The target was a bacterial DUF5615 domain-containing protein.

Target sequence: MKLLVDMNLSPRWVDVLADAGIEAAHWSAVGAFNAQDSEIMAYASASNCVGLTHDLDFGAILAATHGEKPSVVQIRAEDVSPDAIGKQIVIALRQMASELEEGALLTVDPNRTRLRLLPLQLRG

Starting nanobody, numbered sequentially along the chain rather than by an antibody scheme: QLQLVESGGGLVQAGGSLRLSCTASGSTALMGWFRQGPGKEREFVAVITVRRGSIYYVDSVKGRFTISRDNAKNTLYLQMNSLKSEDTAVYYCAAFLYDDYDYKYWGKGTRVTVSS

Here is the predicted structure of the unmutated complex.
Amino acid sequence: MKLLVDMNLSPRWVDVLADAGIEAAHWSAVGAFNAQDSEIMAYASASNCVGLTHDLDFGAILAATHGEKPSVVQIRAEDVSPDAIGKQIVIALRQMASELEEGALLTVDPNRTRLRLLPLQLRG
Amino acid sequence: QLQLVESGGGLVQAGGSLRLSCTASGSTALMGWFRQGPGKEREFVAVITVRRGSIYYVDSVKGRFTISRDNAKNTLYLQMNSLKSEDTAVYYCAAFLYDDYDYKYWGKGTRVTVSS
Repeated sequence: MKLLVDMNLSPRWVDVLADAGIEAAHWSAVGAFNAQDSEIMAYASASNCVGLTHDLDFGAILAATHGEKPSVVQIRAEDVSPDAIGKQIVIALRQMASELEEGALLTVDPNRTRLRLLPLQLRG
Repeated sequence: QLQLVESGGGLVQAGGSLRLSCTASGSTALMGWFRQGPGKEREFVAVITVRRGSIYYVDSVKGRFTISRDNAKNTLYLQMNSLKSEDTAVYYCAAFLYDDYDYKYWGKGTRVTVSS
């Protein structure tokens, strides 16, 4: 399992994940700082990476496009620093590794973790 | 309940242009255009997020269609250029709320017919 850390999160996430044995790259080392979400998501899918982001837009795009990849981990917390939520994220990644390899949307906030398998079901 | 009202459909010759509009009655996380051609499943066309303006298109319309949004008016647009007969469909406006990714809200649709 490899993570791709979005521009809206600190590059220090790469070191924190590496210390936990999780391979990661920050988008700033991969592509343009102003890349659209579609470019980042396409790269994550092609590279078989799981996206790590604070932004809800990746999940919204997956829902709208009925996407099967990439898997995404969304942090929904006021403090998204590794110091504040890093342990919770590492635990969630280890617990849901199989689902994230196959295609999942994982939402993490301070109180809970919510897993949804991809593609997200269309309702309405 | 969120309401979505489309307009701008019509009959146009191949190579022509149309502009679709959709007005939402409330706040959304993402708005987009979907279409359903005769005898086909409804398919994704384009989406734009409300907060960041992140945009995604289906490959078949890239370079020809442009999605945009007027946040102050809660209005979504689709500028369709270089239209092809394959673009003939009922076009639906759709929206998601941030808390309800499992549920997609739909307009009633506006028909676009591209003739040769």

Every structure and binding outcome described here was computed, and none was measured.

The first mutant combined F to G at position 96 with Y to F at position 103. In the starting binder, F96 rested against target A63 and A64, and Y103 lay against target R123. Upon this double mutation, the complex was predicted to form about as readily as before, and neither change was kept. G96 had no lasting contact, and F103 only grazed target L122. The binder shifted, its L30 leaving target A60, I61 and A64 while its F34, F44 and T49 found new contacts. These may have offset the losses, although the effects of the two mutations could not be separated.

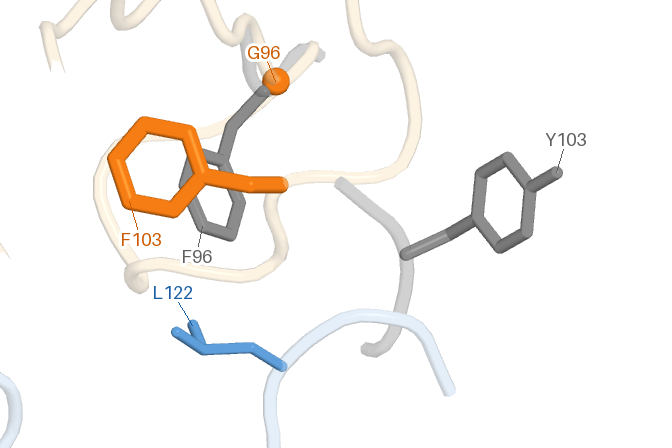
F to G at position 96 and Y to F at position 103, with the old binder laid onto the new pose, old side chains in gray, new ones in orange and target L122 in blue. Dashes in these pictures mark polar contacts in a single prediction; a bond that most other predictions lack is treated as absent in the text.

The next mutation, H in place of the same phenylalanine (F to H at position 96), altered the ring lying on target A63 and A64. As long as histidine was included, the binder was expected to underperform the starting design. No reliable binding geometry emerged. Alanine side chains offer no hydrogen-bonding partners, so a polar ring may have been a poor match for them.

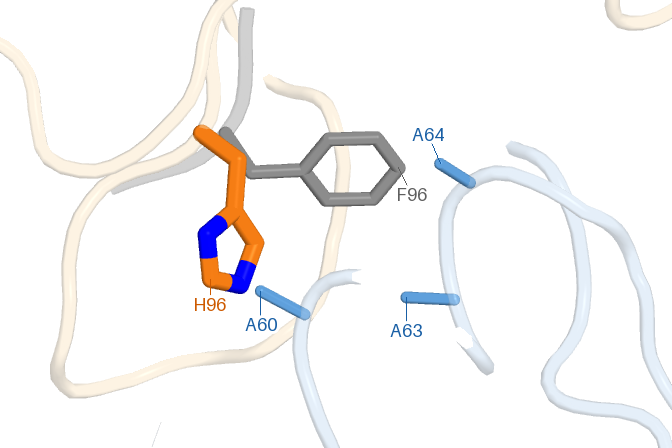
F to H at position 96, with target A60, A63 and A64.

F to W at position 96 enlarged the aromatic group that touched the same target alanines. In a word, the predicted binding was worse. The binder could not be placed with confidence, but a plausible reason was that the broad, rigid indole fitted poorly against this part of the target helix.

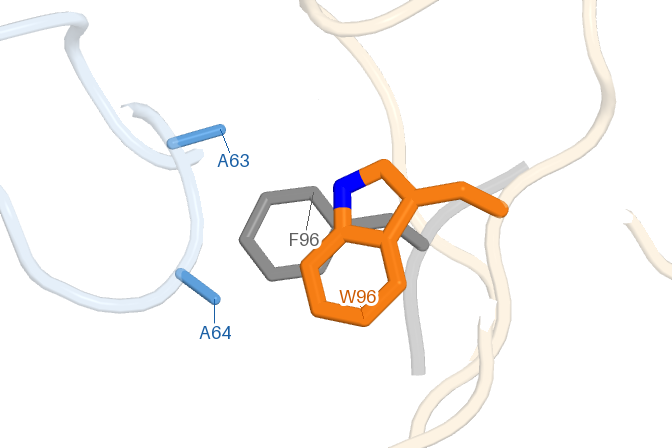
F to W at position 96, with target A63 and A64.

V to E at position 47 introduced a charge where the binder's valine had just brushed target A64. This mutant showed poorer predicted binding, and valine stayed. Its contacts were uncertain. A carboxylate is costly to strip of water, and the nearby nonpolar surface probably offered little in return.

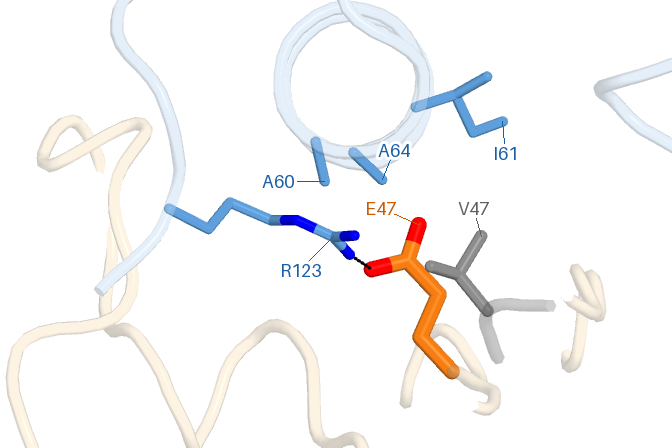
V to E at position 47, with target A60, I61, A64 and R123.

Y to T at position 98 removed a binder ring that leaned on target L56. Upon this mutation, the modelled complex formed about as readily, and the starting design remained the best so far. T98 made no persistent contact, and binder L30 lost target I61, but binder V47 and R52 settled against target A64 and D57, respectively. The tyrosine seemed dispensable, perhaps because small adjustments elsewhere made up for it.

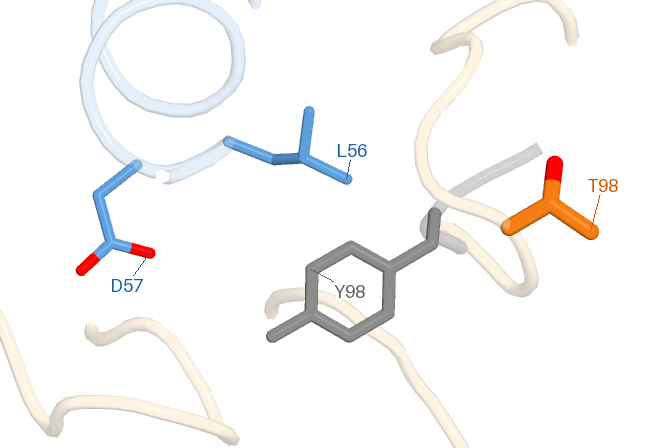
Y to T at position 98, with target L56 and D57.

S to H at position 54 replaced a serine that touched target D37 and formed a hydrogen bond with it. With histidine present, the binder was expected to track the best design so far closely, and the change was not adopted. H54 bonded to both the side chain and the backbone of target D37 and also reached target Q36. The extra contacts brought no evident benefit, possibly because they merely replaced hydrogen bonds to water.

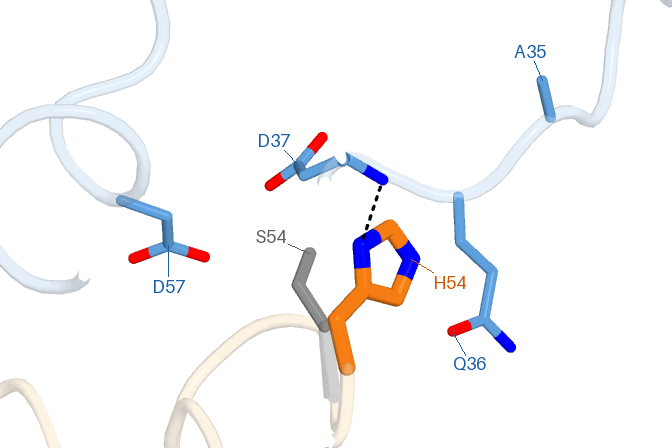
S to H at position 54, with target A35, Q36, D37 and D57.

I to Y at position 55 changed a binder residue that had only glancing contact with target Q36. The predicted effect was, in a word, neutral, and isoleucine was retained. The mutant's placement on the target was uncertain, so its contacts could not explain the result.

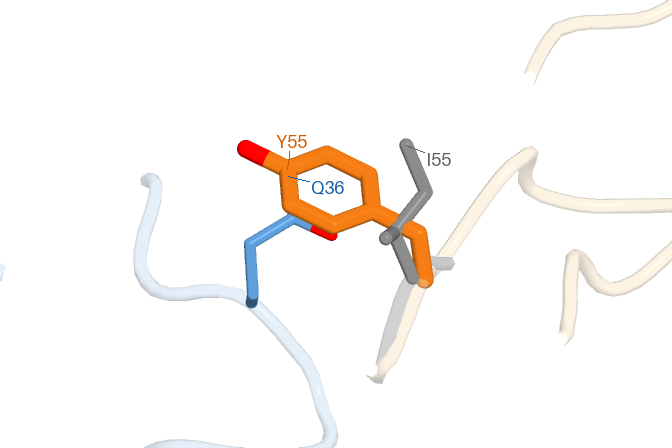
I to Y at position 55, with target Q36.

S to T at position 54 added a methyl group to the side chain that bonded to target D37. The mutant showed essentially unchanged binding in the prediction and was set aside. T54 lost the hydrogen bond but lay against target D37, S38 and I61. Either that bond was worth little, or the wider contact compensated for it.

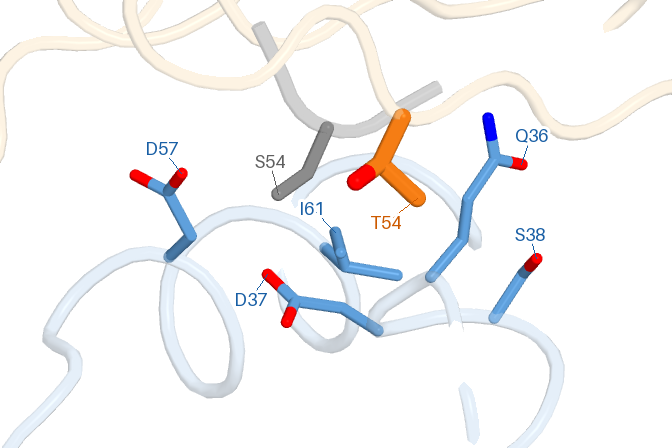
S to T at position 54, with target Q36, D37, S38, D57 and I61.

F to D at position 96 exchanged the ring covering target A63 and A64 for a short acidic side chain. Upon this exchange, the complex was predicted to form less readily. No dependable pose was found. As with glutamate at binder position 47, the likely difficulty was a charge facing a nonpolar stretch of helix.

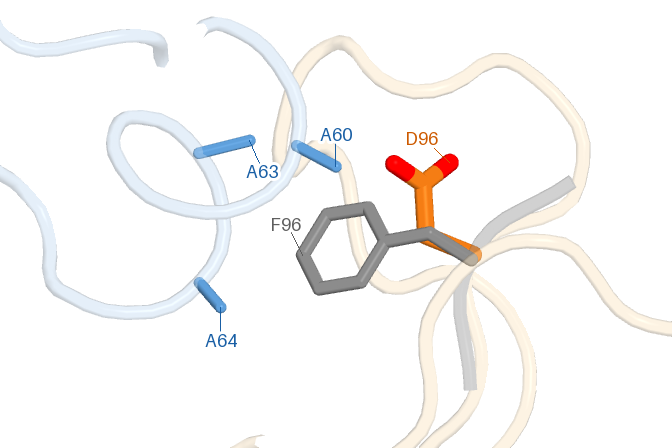
F to D at position 96, with the mutant laid onto the earlier design's pose beside target A60, A63 and A64.

F to T at position 96 offered those target alanines a small, uncharged side chain instead of the ring. As long as it carried this threonine, the binder was expected to fall short of the best design so far. Its pose, too, was unresolved. Threonine branches close to the backbone and bears a hydroxyl, so it may have brought polarity without enough nonpolar reach.

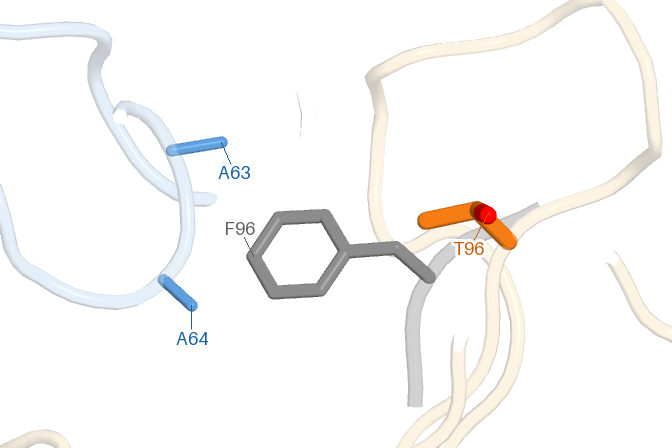
F to T at position 96, with target A63 and A64.

T to Y at position 49 replaced a binder threonine that sat against target D57 and was hydrogen-bonded to it. The prediction could be summed up as worse. There was no trustworthy geometry to inspect. Tyrosine retains a hydroxyl but holds it much farther from the backbone, which probably made the original bond hard to preserve without crowding.

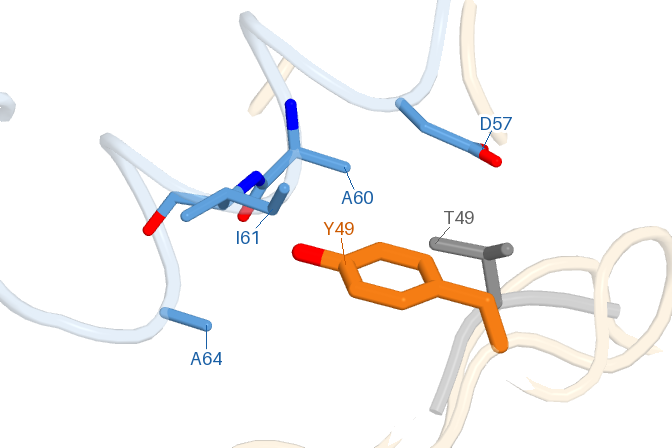
T to Y at position 49, with target D57, A60, I61 and A64.

T to H at position 49 substituted a different ring for the same partner of target D57. This mutant showed weaker computed binding, and threonine stayed. Again the complex was poorly defined. Since both tyrosine and histidine can donate hydrogen bonds, the two results suggested that compact shape mattered here as well as bonding ability.

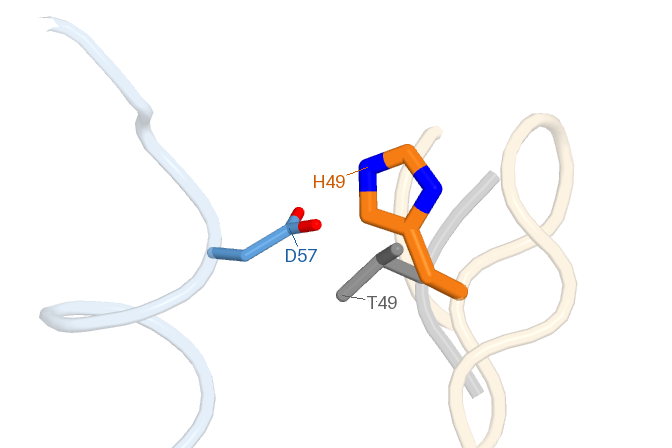
T to H at position 49, with target D57.

D to W at position 99 put a large aromatic group in place of the binder aspartate that formed a salt bridge with target R76. Upon this mutation, the modelled complex formed less readily, and the aspartate was kept. The new contacts could not be assigned reliably. Loss of the charge pair was a likely cause, though the added bulk may also have contributed.

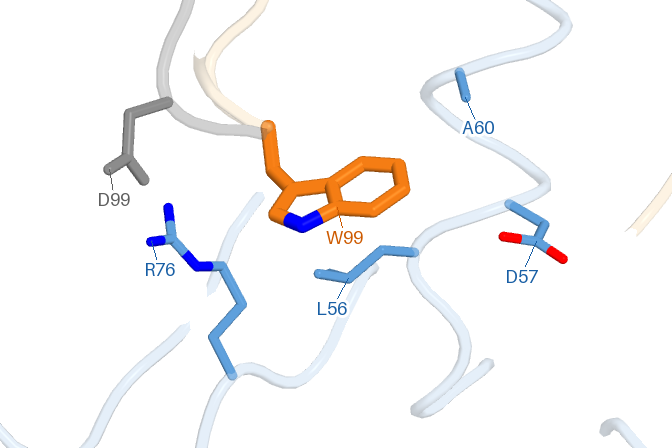
D to W at position 99, with target L56, D57, A60 and R76.

K to D at position 104 shortened the side chain and reversed its charge. The binder's lysine had lain along target L122, while its backbone bonded to the backbone of target R123. With aspartate included, the binder was predicted to underperform the starting design, which was still the best so far. No convincing pose resulted. The mutation may have withdrawn the lysine's hydrocarbon stem from the target leucine and left a charge too close to it.

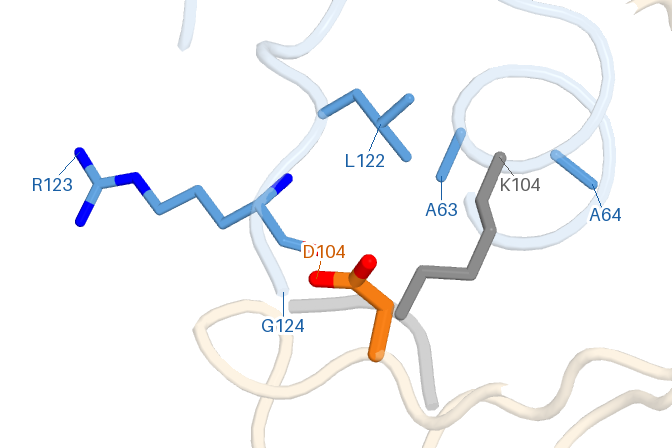
K to D at position 104, with the mutant laid onto the earlier design's pose beside target A63, A64, L122, R123 and G124.

The next mutant paired A to L at position 29 with S to R at position 54. The alanine had made no regular contact, whereas the serine bonded to target D37. In a word, the predicted binding was better, and this became the best design so far. Binder L29 reached target L56, and R54 formed salt bridges with target D6, D37, D55 and D57 while touching F58. Elsewhere, binder D99, D100 and Y101 gained contacts with target L56, R116 and L120, respectively, while binder R52 lost its bridge to D37 and Y98 left L56. Either the pairing of leucines or the arginine among the aspartates could have accounted for the gain, and this mutant alone could not distinguish them.

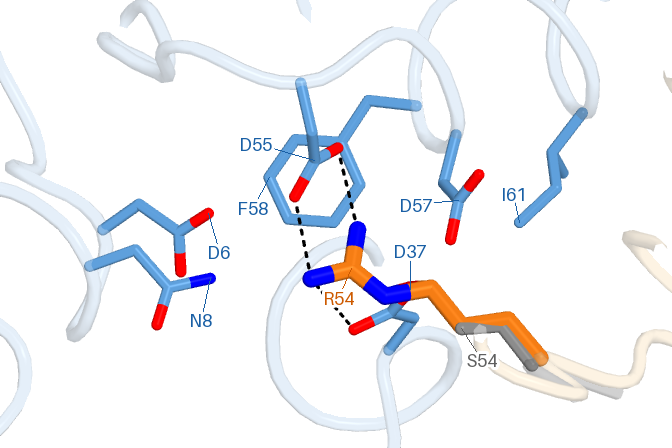
S to R at position 54, with target D6, N8, D37, D55, D57, F58 and I61.

R to S at position 54 then withdrew the arginine from those target aspartates while leaving binder L29 in place. The reverted mutant showed about the same predicted binding, so the best design so far kept R54. Serine again bonded to target D37, and binder R52 gained salt bridges to target D6 and D37. One arginine could apparently stand in for the other at this acidic patch. The comparison pointed to L29 as the main source of the preceding gain, despite the more conspicuous contacts of R54.

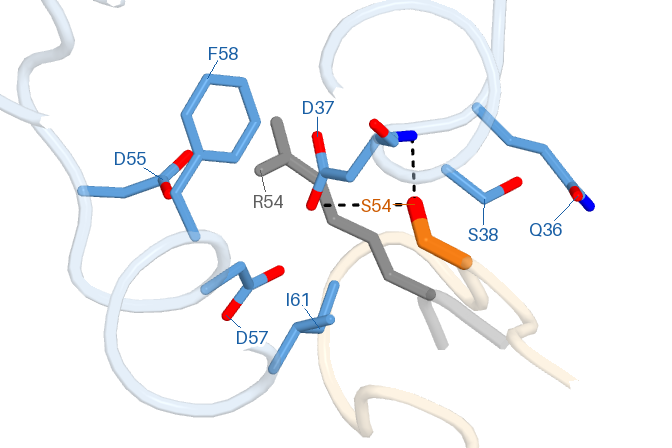
R to S at position 54, with target residues including D37, D55 and D57.

F to L at position 96 exchanged an aromatic side chain for an aliphatic one. In the best design so far, the phenylalanine touched target A63, A64 and L122. Upon this mutation, the complex was predicted to form far more readily, and leucine was carried forward. L96 nestled against target A60 and A64, and binder K104 gained a hydrogen bond to the backbone of A64. Leucine probably matched the helix surface better than a flat ring, while avoiding the polarity of histidine, aspartate and threonine. Glycine had been tolerated, but alongside another mutation and in a shifted pose, and it had brought no gain.

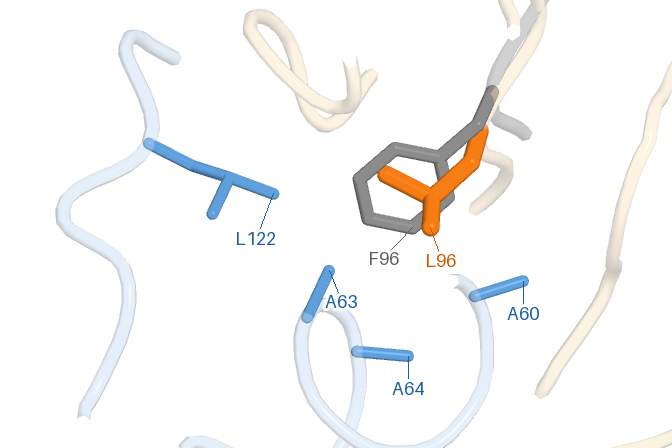
F to L at position 96, with target A60, A63, A64 and L122.

K to L at position 104 replaced the lysine that now touched target L122 and bonded to the backbones of target A64 and R123. As long as this leucine was included, the binder was expected to outbind the best design so far, and the mutation was kept. L104 made neither hydrogen bond but lay against both A64 and L122. Binder Y56 reached target A42 and the backbone of binder D99 bonded to target R76, while binder L29 and L96 lost contact with target A60 and A64, respectively. Together with the aspartate result, this suggested that the site valued nonpolar surface above charge.

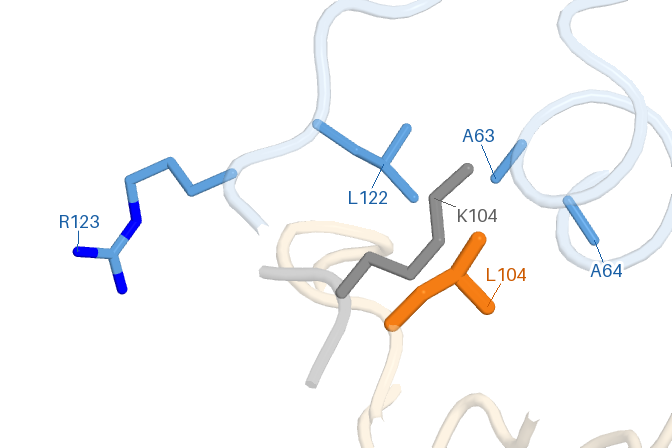
K to L at position 104, with target A63, A64, L122 and R123.

I to T at position 55 made a smaller, more polar side chain of one that only skimmed target S38. The computed effect was best summed up as neutral, and isoleucine stayed. T55 remained at the fringe of S38, although binder L104 lost its contact with target L122. Like the tyrosine mutant at this position, the result implied that binder residue 55 contributed little to recognition.

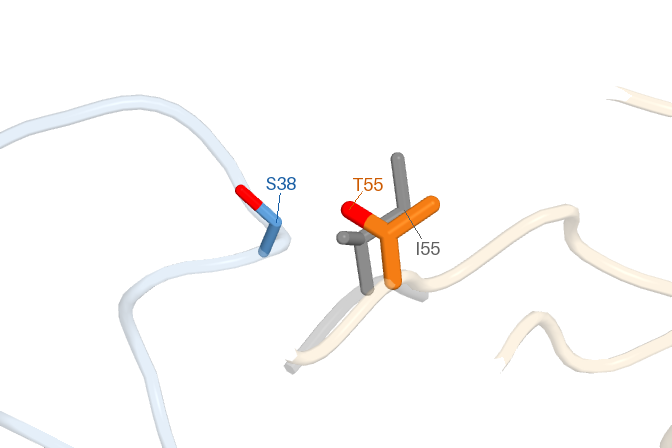
I to T at position 55, with target S38.

The best design overall carried A to L at position 29, S to R at position 54, F to L at position 96 and K to L at position 104. It was predicted to bind far better than the starting nanobody, with moderate confidence in the modelled interface.

Final sequence: QLQLVESGGGLVQAGGSLRLSCTASGSTLLMGWFRQGPGKEREFVAVITVRRGRIYYVDSVKGRFTISRDNAKNTLYLQMNSLKSEDTAVYYCAALLYDDYDYLYWGKGTRVTVSS

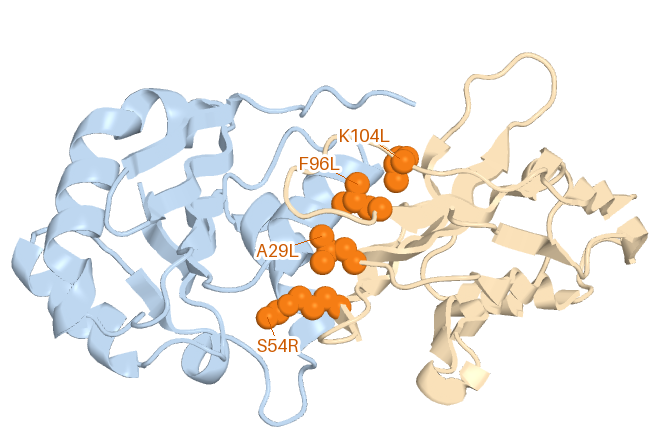
The whole final complex, with the target in pale blue, the binder in pale orange and the side chains that differ from the start as orange spheres.

Above all, the predictions favored aliphatic side chains against the target's helical surface from L56 to T65 and the neighboring L122. Leucine served at binder position 29 against target L56, at position 96 against target A60, and at position 104 against target A64 and L122, with position 96 giving the largest gain. Binder L30, F34, F44, V47, Y56 and Y101 completed the cover of this surface, although of these only V47 was mutated.

Around that core, the predictions favored a compact threonine at binder position 49 for target D57 and an aspartate at position 99 for target R76. Binder R52 and R54 met the target's cluster of aspartates, but with R52 present, position 54 also accepted serine, threonine or histidine. Positions 55 and 98 tolerated the replacements tried. The choices to avoid, by these predictions, were acidic residues at binder positions 47, 96 and 104, polar side chains or tryptophan at 96, and bulky rings in place of the short polar partners at 49 and 99.